# Side-chain swaps in a minibinder against a MaoC-like protein

The target was a MaoC-like domain-containing protein from Actinomycetes. Its site combined a largely nonpolar helical surface with neighboring strands and loops, bordered by charged and polar side chains.

Target sequence: MGAVKYWEDLAAAPVRRFGPVVFDSALLDRLLDLMGEKHPVHDSDDFAQGTDRRRRIVPGGFIHSITSGWVVQHGSPAAIVGMRRLSWDFVRPLYPDTPFWFTTSTDRASEIDDRLGLIETTRRVFDDNDRTYAIGRMSVVLLRRAERPATTGGVHR

Starting sequence of the 66-residue minibinder: SLTKKEFYILFYLLEFYFYSGKPDSNEMFSNFAKALGFKSAEEAENFIKEAEDKGLTFEEIIELRS

Predicted complex (target, then binder):
């Protein structure tokens, strides 16, 4: 169980690497059913060899959600109180039942005020040959680490 | 009921659609909200907005709903 990360912790954080992550087909099917989504009718590996060339892919939103949940469960939760920007470039199709990895990096850390800081971060999703499948960029607002007030002292400190 | 893993995945899907510039309170967003235990998409949006106004972290929000 990891301690909660604050703005200062992420500002100083090195690149972190996670994985292998496997998102199995059964979990994908269950989540799609809960969402009311229809499955593609022609998902099959056999199509690629001249019978059915379409294969079910992991939707891009799941790439964001799986990796975000993974960081919490296998790293430490962060004291995120808001998000200002979220974007993803999905550059290769990711398939279920295939292991993938991802890194997180802090691109920039800036102060907002005494309580809040901004972290701009990049998440790269890749396979065991280091081929990139997706790149996400997030601008998140975190709590700064609260300092206890100094013991009662004079007006001049 | 949802496992902890499933809950986190659905919560961060809600985050993805809410913040990626997808404005829709469509059927899909409503289904996310209902899977997370909200009565409607509107209830989910109001809850998240109220939690942000109070300065709750995402993890505190998840704790309250999980």
């Amino acid at each position: 169980m990891g301690a909660v990360k604050y703005w200062e912790d992420l500002a100083a954080a090195p690149v972190r690497r996670f994985g292998p992550v496997v998102f199995d087909s059964a979990l994908l099917d269950r989540l799609l059913d809960l969402m009311g989504e229809k499955h593609p009718v022609h998902d099959s590996d056999d199509f690629a060899q001249g019978t059915d060339r379409r294969r079910r892919i992991v939707p891009g939103g799941f790439i964001h959600s799986i990796t975000s949940g993974w960081v919490v469960q296998h790293g430490s939760p962060a004291a995120i109180v808001g998000m200002r920007r979220l974007s993803w470039d999905f550059v290769r199709p990711l398939y279920p039942d295939t292991p993938f990895w991802f890194t997180t990096s802090t691109d920039r850390a800036s102060e907002i005020d005494d309580r809040l800081g901004l972290i701009e971060t990049t998440r790269r999703v890749f396979d065991d040959n280091d081929r990139t499948y997706a790149i996400g960029r997030m601008s998140v607002v975190l709590l700064r680490r609260a300092e206890r007030p100094a013991t009662t002292g004079g007006v001049h400190r | 009921s949802l496992t902890k893993k499933e809950f986190y995945i659905l919560f961060y899907l809600l985050e993805f659609y809410f913040y990626s510039g997808k404005p829709d309170s469509n059927e899909m967003f409503s289904n996310f909200a209902k899977a997370l235990g909200f009565k409607s998409a509107e209830e989910a949006e109001n809850f998240i907005k109220e939690a942000e106004d109070k300065g709750l972290t995402f993890e505190e929000i998840i704790e309250l709903r999980s």

Every structure and binding outcome described here was predicted computationally, and none was measured.

In the starting model, binder helix 1 lay across the site, with I9, L10 and L13 against a patch formed by target L31, M35 and F62, and F16 reaching target L86 and W88. Binder helix 2 met target M35 and E37, while the start of helix 4 lay beside target P77, I80 and G82. Each mutant was made from, and compared with, the best design at that point, called the baseline.

## The patch around target M35

F to I at position 32, in binder helix 2, was evaluated for its effect on binding, and the prediction was strongly favorable. Both side chains rested against target M35, but the mutant gained contacts elsewhere: binder L2 and A35 met target L34, and binder N31 hydrogen-bonded to target E37. The smaller hydrophobic side chain may have let the binder settle closer to this edge. The mutant became the baseline.

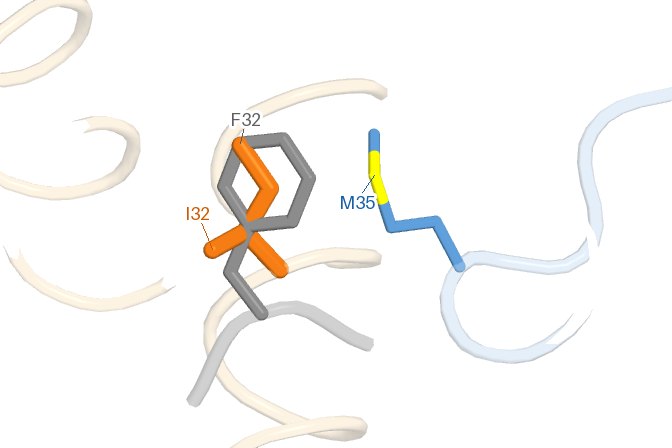
F to I at binder position 32 beside target M35, with the old side chain in gray, the new one in orange and the target in blue. Throughout, dashed lines are the polar contacts of just the one model drawn; the text goes by what most predictions agree on, which may be fewer bonds.

In terms of predicted binding, L to Q at position 13, in helix 1, was a step backward. Glutamine kept leucine's contacts with target G61, F62 and S65 and added a hydrogen bond to S65, but lost M35. The bond from binder N31 to target E37 also disappeared. The new hydrogen bond probably did not repay the cost of placing an amide in a nonpolar patch, and L13 was retained.

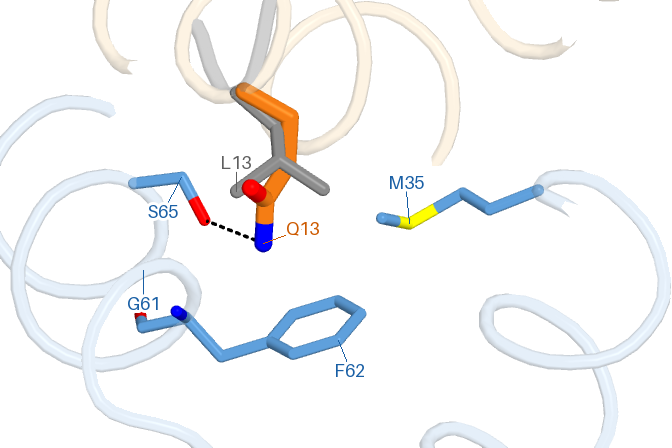
L to Q at binder position 13, with target M35, G61, F62 and S65.

## The edges of the site

Grafting F to S at position 58 onto the baseline left its modelled grip about the same. In binder helix 4, F58 had lain against target I80 and G82 and shared a backbone hydrogen bond with I80, whereas serine made no lasting contact. Binder E52 newly reached target G82, which may have offset the loss. The swap was not carried forward.

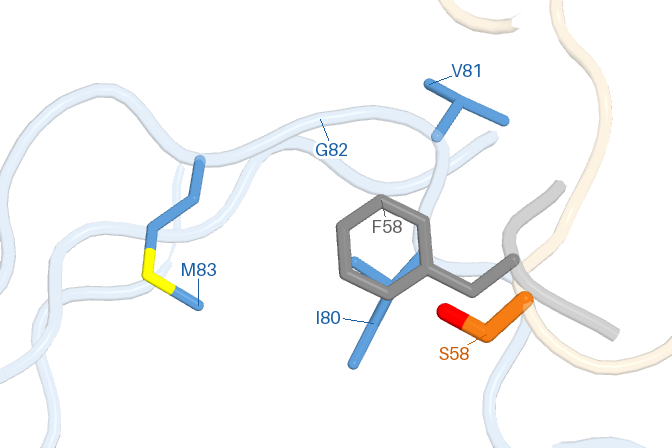
F to S at binder position 58, with target I80, V81, G82 and M83.

With M to K at position 28, in helix 2, the complex was predicted to hold about as tightly as the baseline. Methionine had touched target M35 and E37; lysine replaced these contacts with a salt bridge to E37, and binder E52 again met target G82. Trading packing for a charge pair appeared to be an even exchange, and M28 stayed.

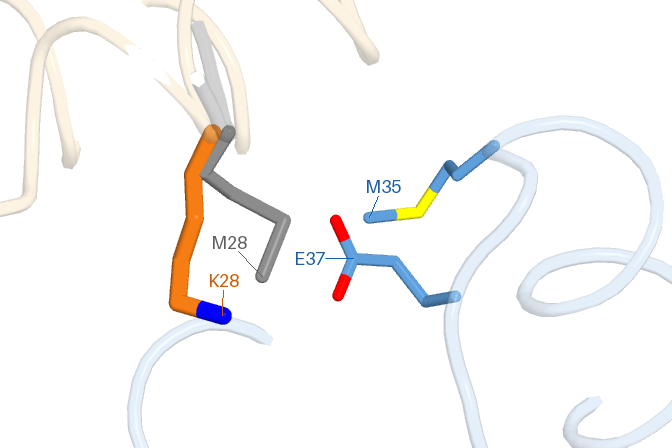
M to K at binder position 28, with target M35 and E37.

The mutant with K to E at position 5, set against the baseline, was computed to be a roughly equivalent binder. Near the start of helix 1, lysine had leaned on target L27, while glutamate only grazed target Q73. Neither the lost contact nor the reversed charge seemed to matter much, and the baseline stood.

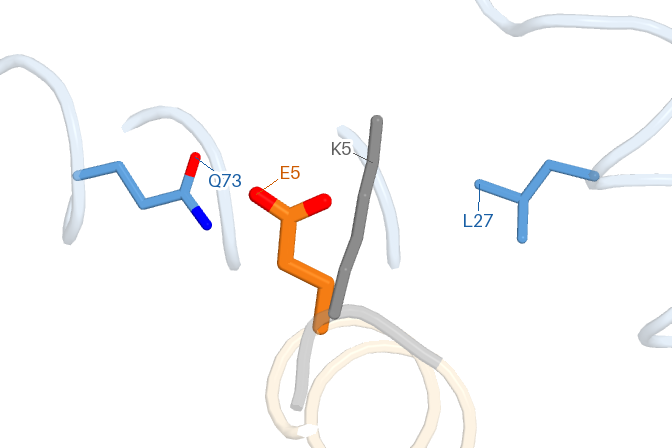
K to E at binder position 5, with target L27 and Q73.

K to N at position 5 was also assessed, and its predicted effect was neutral. Asparagine gave up the contact with target L27 and hydrogen-bonded to target Q73. Positive, negative and uncharged side chains thus fared alike, suggesting that this position contributed little. K5 was kept.

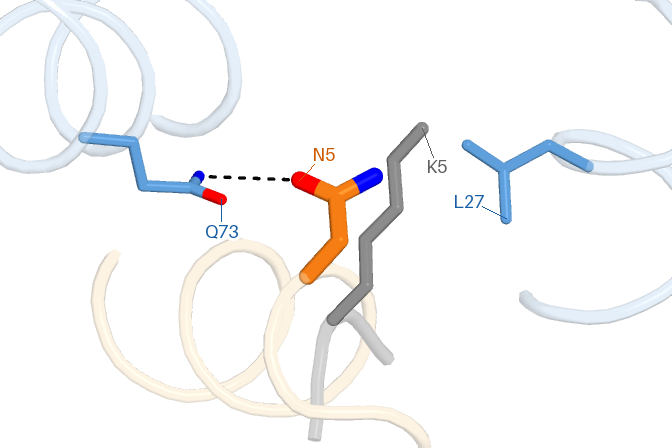
K to N at binder position 5, with target L27 and Q73.

For modelled binding, E to D at position 6, in helix 1, was neither a gain nor a loss. The shorter aspartate preserved the salt bridge with target R30 but lost glutamate's packing against R30 and L31. That packing appeared dispensable, while the value of the charge remained untested because both residues are acidic. E6 remained in place.

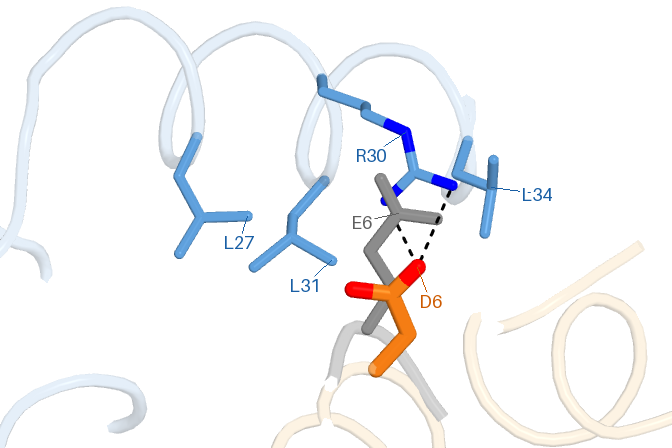
E to D at binder position 6, with target L27, R30, L31 and L34.

## The target's strands

Introducing L to I at position 56 improved the baseline's predicted grip. This binder loop residue only brushed target I80 and V81, before and after the swap. The gains came at binder E52, which now lay against target V81, shared a backbone hydrogen bond with it and formed a salt bridge with target R84. Binder N31 and A35 lost their respective contacts with target E37 and L34. Isoleucine branches close to the backbone and may have reshaped the loop, bringing helix 3 toward the strands. This mutant became the baseline.

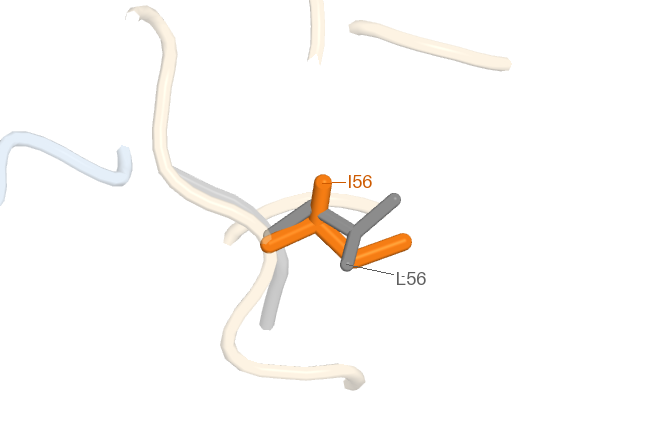
L to I at binder position 56, with no target residue near enough to be drawn.

With E to G at position 52, in helix 3, the complex was expected to hold less tightly than the baseline. Glutamate had contacted target V81, L116 and V141, paired with R84 and made hydrogen bonds involving the backbone with V81 and R115. Glycine kept only a faint contact with V81. Removing the side chain eliminated the charge pair, and the added flexibility may have unsettled the backbone bonds. The swap was dropped.

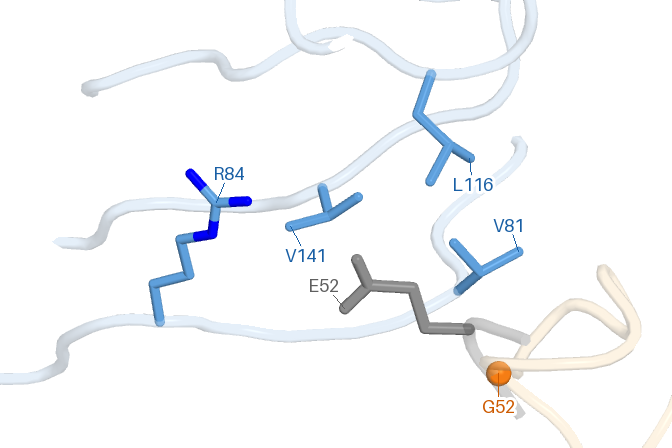
E to G at binder position 52, with target V81, R84, L116 and V141.

The mutant with F to Q at position 16, in helix 1, was a weaker predicted binder than the baseline. Phenylalanine had fitted among target G61, H64, L86 and W88. Glutamine lost W88 but hydrogen-bonded to the backbone of G61, and binder Y19 gained a bond to the backbone of target M83. Along the helix, binder L10 and L13 lost target M35 and G61, respectively, and binder E15 lost its hydrogen bond to target H64. The new polar bonds apparently could not replace the ring's broad nonpolar surface, and F16 stayed.

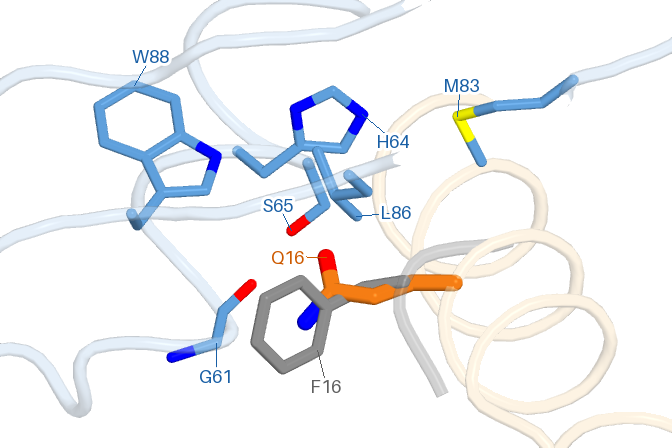
F to Q at binder position 16, with target G61, H64, S65, M83, L86 and W88.

Y to L at position 19, farther along helix 1, was evaluated next, and the computed call was neutral. Leucine covered target M83 and L86 as tyrosine had, suggesting that an aliphatic side chain could serve here. Binder E15 lost its contacts with target H64 and M83, and binder F16 lost target W88, without evident cost. Y19 was retained.

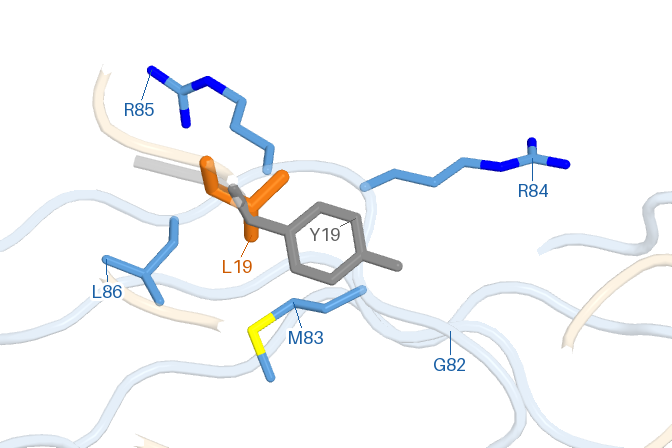
Y to L at binder position 19, with target G82 through L86.

In terms of predicted binding, E to I at position 52 was a large step backward. Isoleucine touched only target G82, forfeiting the R84 salt bridge, the hydrogen bonds and the packing that glutamate had made. Binder L13 also lost target S65. Both replacements for E52 removed its charge; isoleucine may have cost more than glycine because its branched bulk also fitted poorly against the strand. E52 was kept.

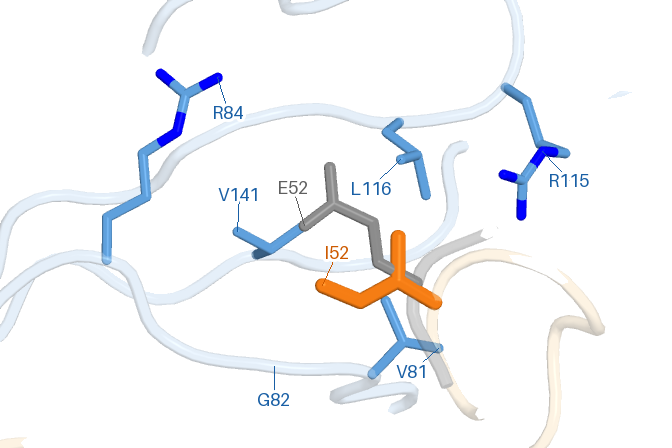
E to I at binder position 52, with target V81, G82, R84, R115, L116 and V141.

## The helix bearing target Q73 and the periphery

Placing Y to E at position 8 in the baseline strengthened its modelled hold on the target. In binder helix 1, tyrosine had rested on target V72, whereas glutamate lay against G69 and hydrogen-bonded to Q73. The gain came although binder K5 lost target L27, binder L13 lost target S65, and binder E15 lost its bond to target H64. A slimmer side chain may have fitted better against the target helix. This mutant became the baseline.

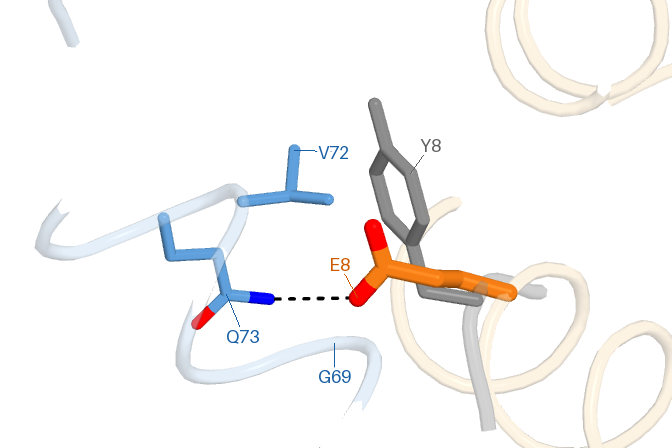
Y to E at binder position 8, with target G69, V72 and Q73.

The complex carrying E to K at position 27, in helix 2, was computed to be about as tight as the baseline. Glutamate had made no consistent contact, and lysine only skimmed target E37. The opposite charges probably met too loosely to matter, and the swap was not adopted.

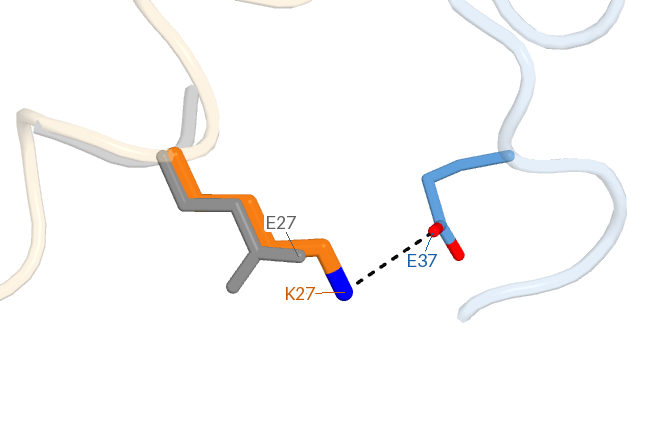
E to K at binder position 27, with target E37.

Set against the baseline, the mutant with I to Q at position 61, in helix 4, was predicted to bind equivalently. Isoleucine had not engaged the target steadily, and glutamine made only a glancing contact with target V81. Binder F58 gained target M83, while binder E8 lost target G69. The position appeared peripheral, and I61 stayed.

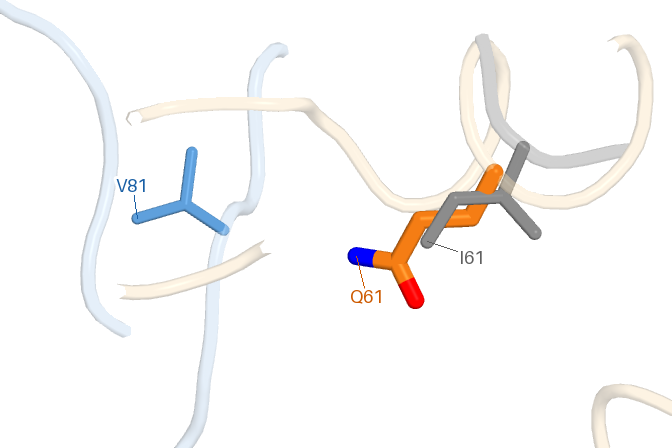
I to Q at binder position 61, with target V81.

E to R at position 8 was assessed, and the predicted effect was neutral. Arginine kept the contact with target G69 and reached V72, but lacked the hydrogen bond to Q73. This tolerance of charge reversal argued against negative charge as the source of the earlier gain. E8 remained in the baseline.

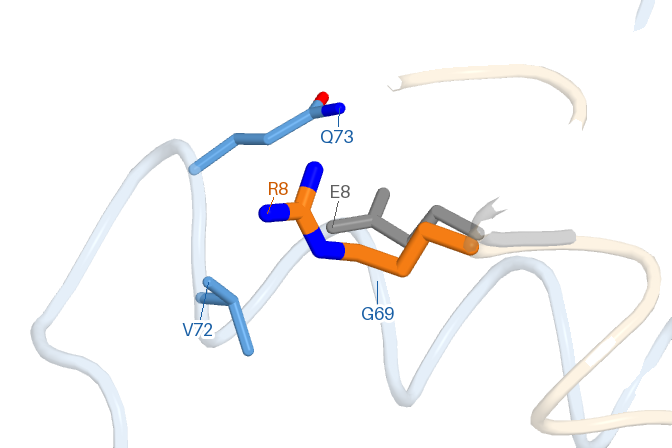
E to R at binder position 8, with target G69, V72 and Q73.

For computed binding, E to I at position 8 was neither an advance nor a setback. Isoleucine touched target G69 and Q73 without the hydrogen bond. Binder Y12 gained target V72 and binder L13 regained target S65, while binder I9 lost target I66. Because glutamate, arginine and isoleucine fared alike, the earlier gain more plausibly came from removing tyrosine than from any particular new bond. E8 was again kept.

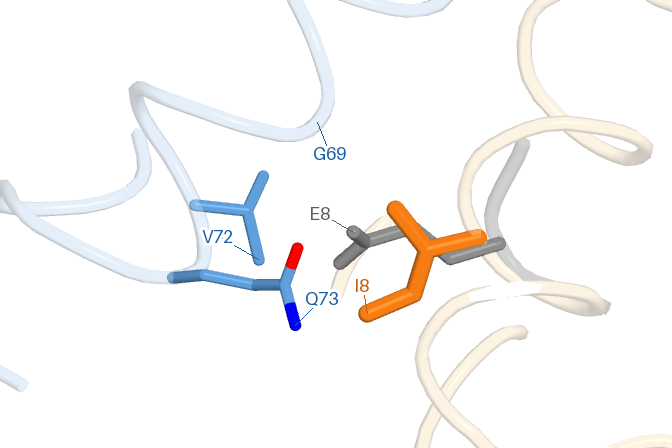
E to I at binder position 8, with target G69, V72 and Q73.

Grafting N to R at position 31, in helix 2, onto the baseline left its predicted grip essentially unchanged. Asparagine had by then only a marginal contact with target M35, and arginine formed a salt bridge with target E37. As at position 28, pairing with E37 brought no clear benefit, perhaps because water competes for charges at the edge of an interface. The swap was not retained.

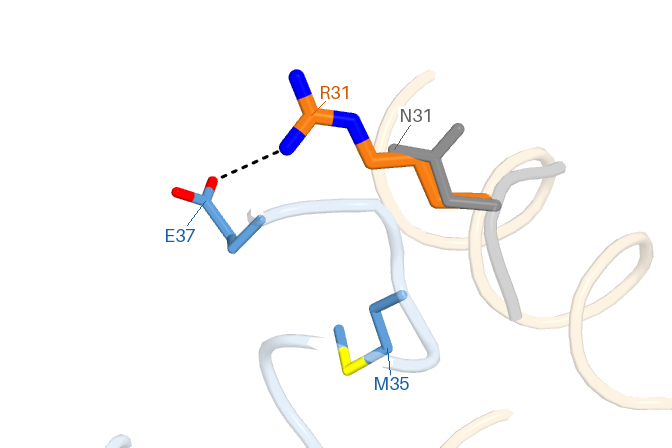
N to R at binder position 31, with target M35 and E37.

## The interface as a whole

The best design combined F to I at position 32, L to I at position 56 and Y to E at position 8. It was predicted to bind far better than the start, and its interface was modelled with confidence.

Final sequence: SLTKKEFEILFYLLEFYFYSGKPDSNEMFSNIAKALGFKSAEEAENFIKEAEDKGITFEEIIELRS

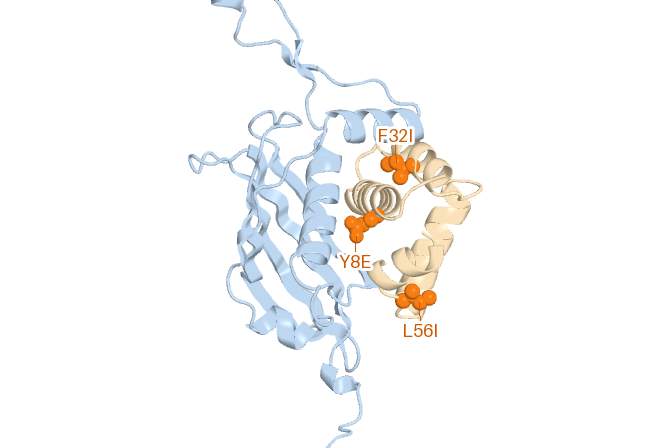
The final complex, with the target in pale blue, the binder in pale orange and the side chains that differ from the start as orange spheres.

The predictions favored a nonpolar core on binder helix 1, with leucine at position 13 against target M35, G61 and F62, and phenylalanine at position 16 among target G61, H64, L86 and W88. Glutamine was disfavored at both, despite its new hydrogen bonds. Binder I9, L10 and Y12 extended this surface but were not varied. Beside the core, the predictions preferred smaller or slimmer side chains to aromatic rings: isoleucine at position 32 against target M35, and glutamate, arginine or isoleucine at position 8 near target G69.

At the strands, the predictions favored glutamate at binder position 52, lying against target V81 and paired with R84, along with isoleucine at position 56, which may have helped place it. Glycine and especially isoleucine were residues to avoid at position 52. Binder positions 5, 6, 19, 27, 28, 31, 58 and 61 tolerated the swaps tried, and added salt bridges to target E37 offered no clear advantage. Overall, the models favored a hydrophobic center, little aromatic bulk at positions 8 and 32, and an acidic side chain facing target R84.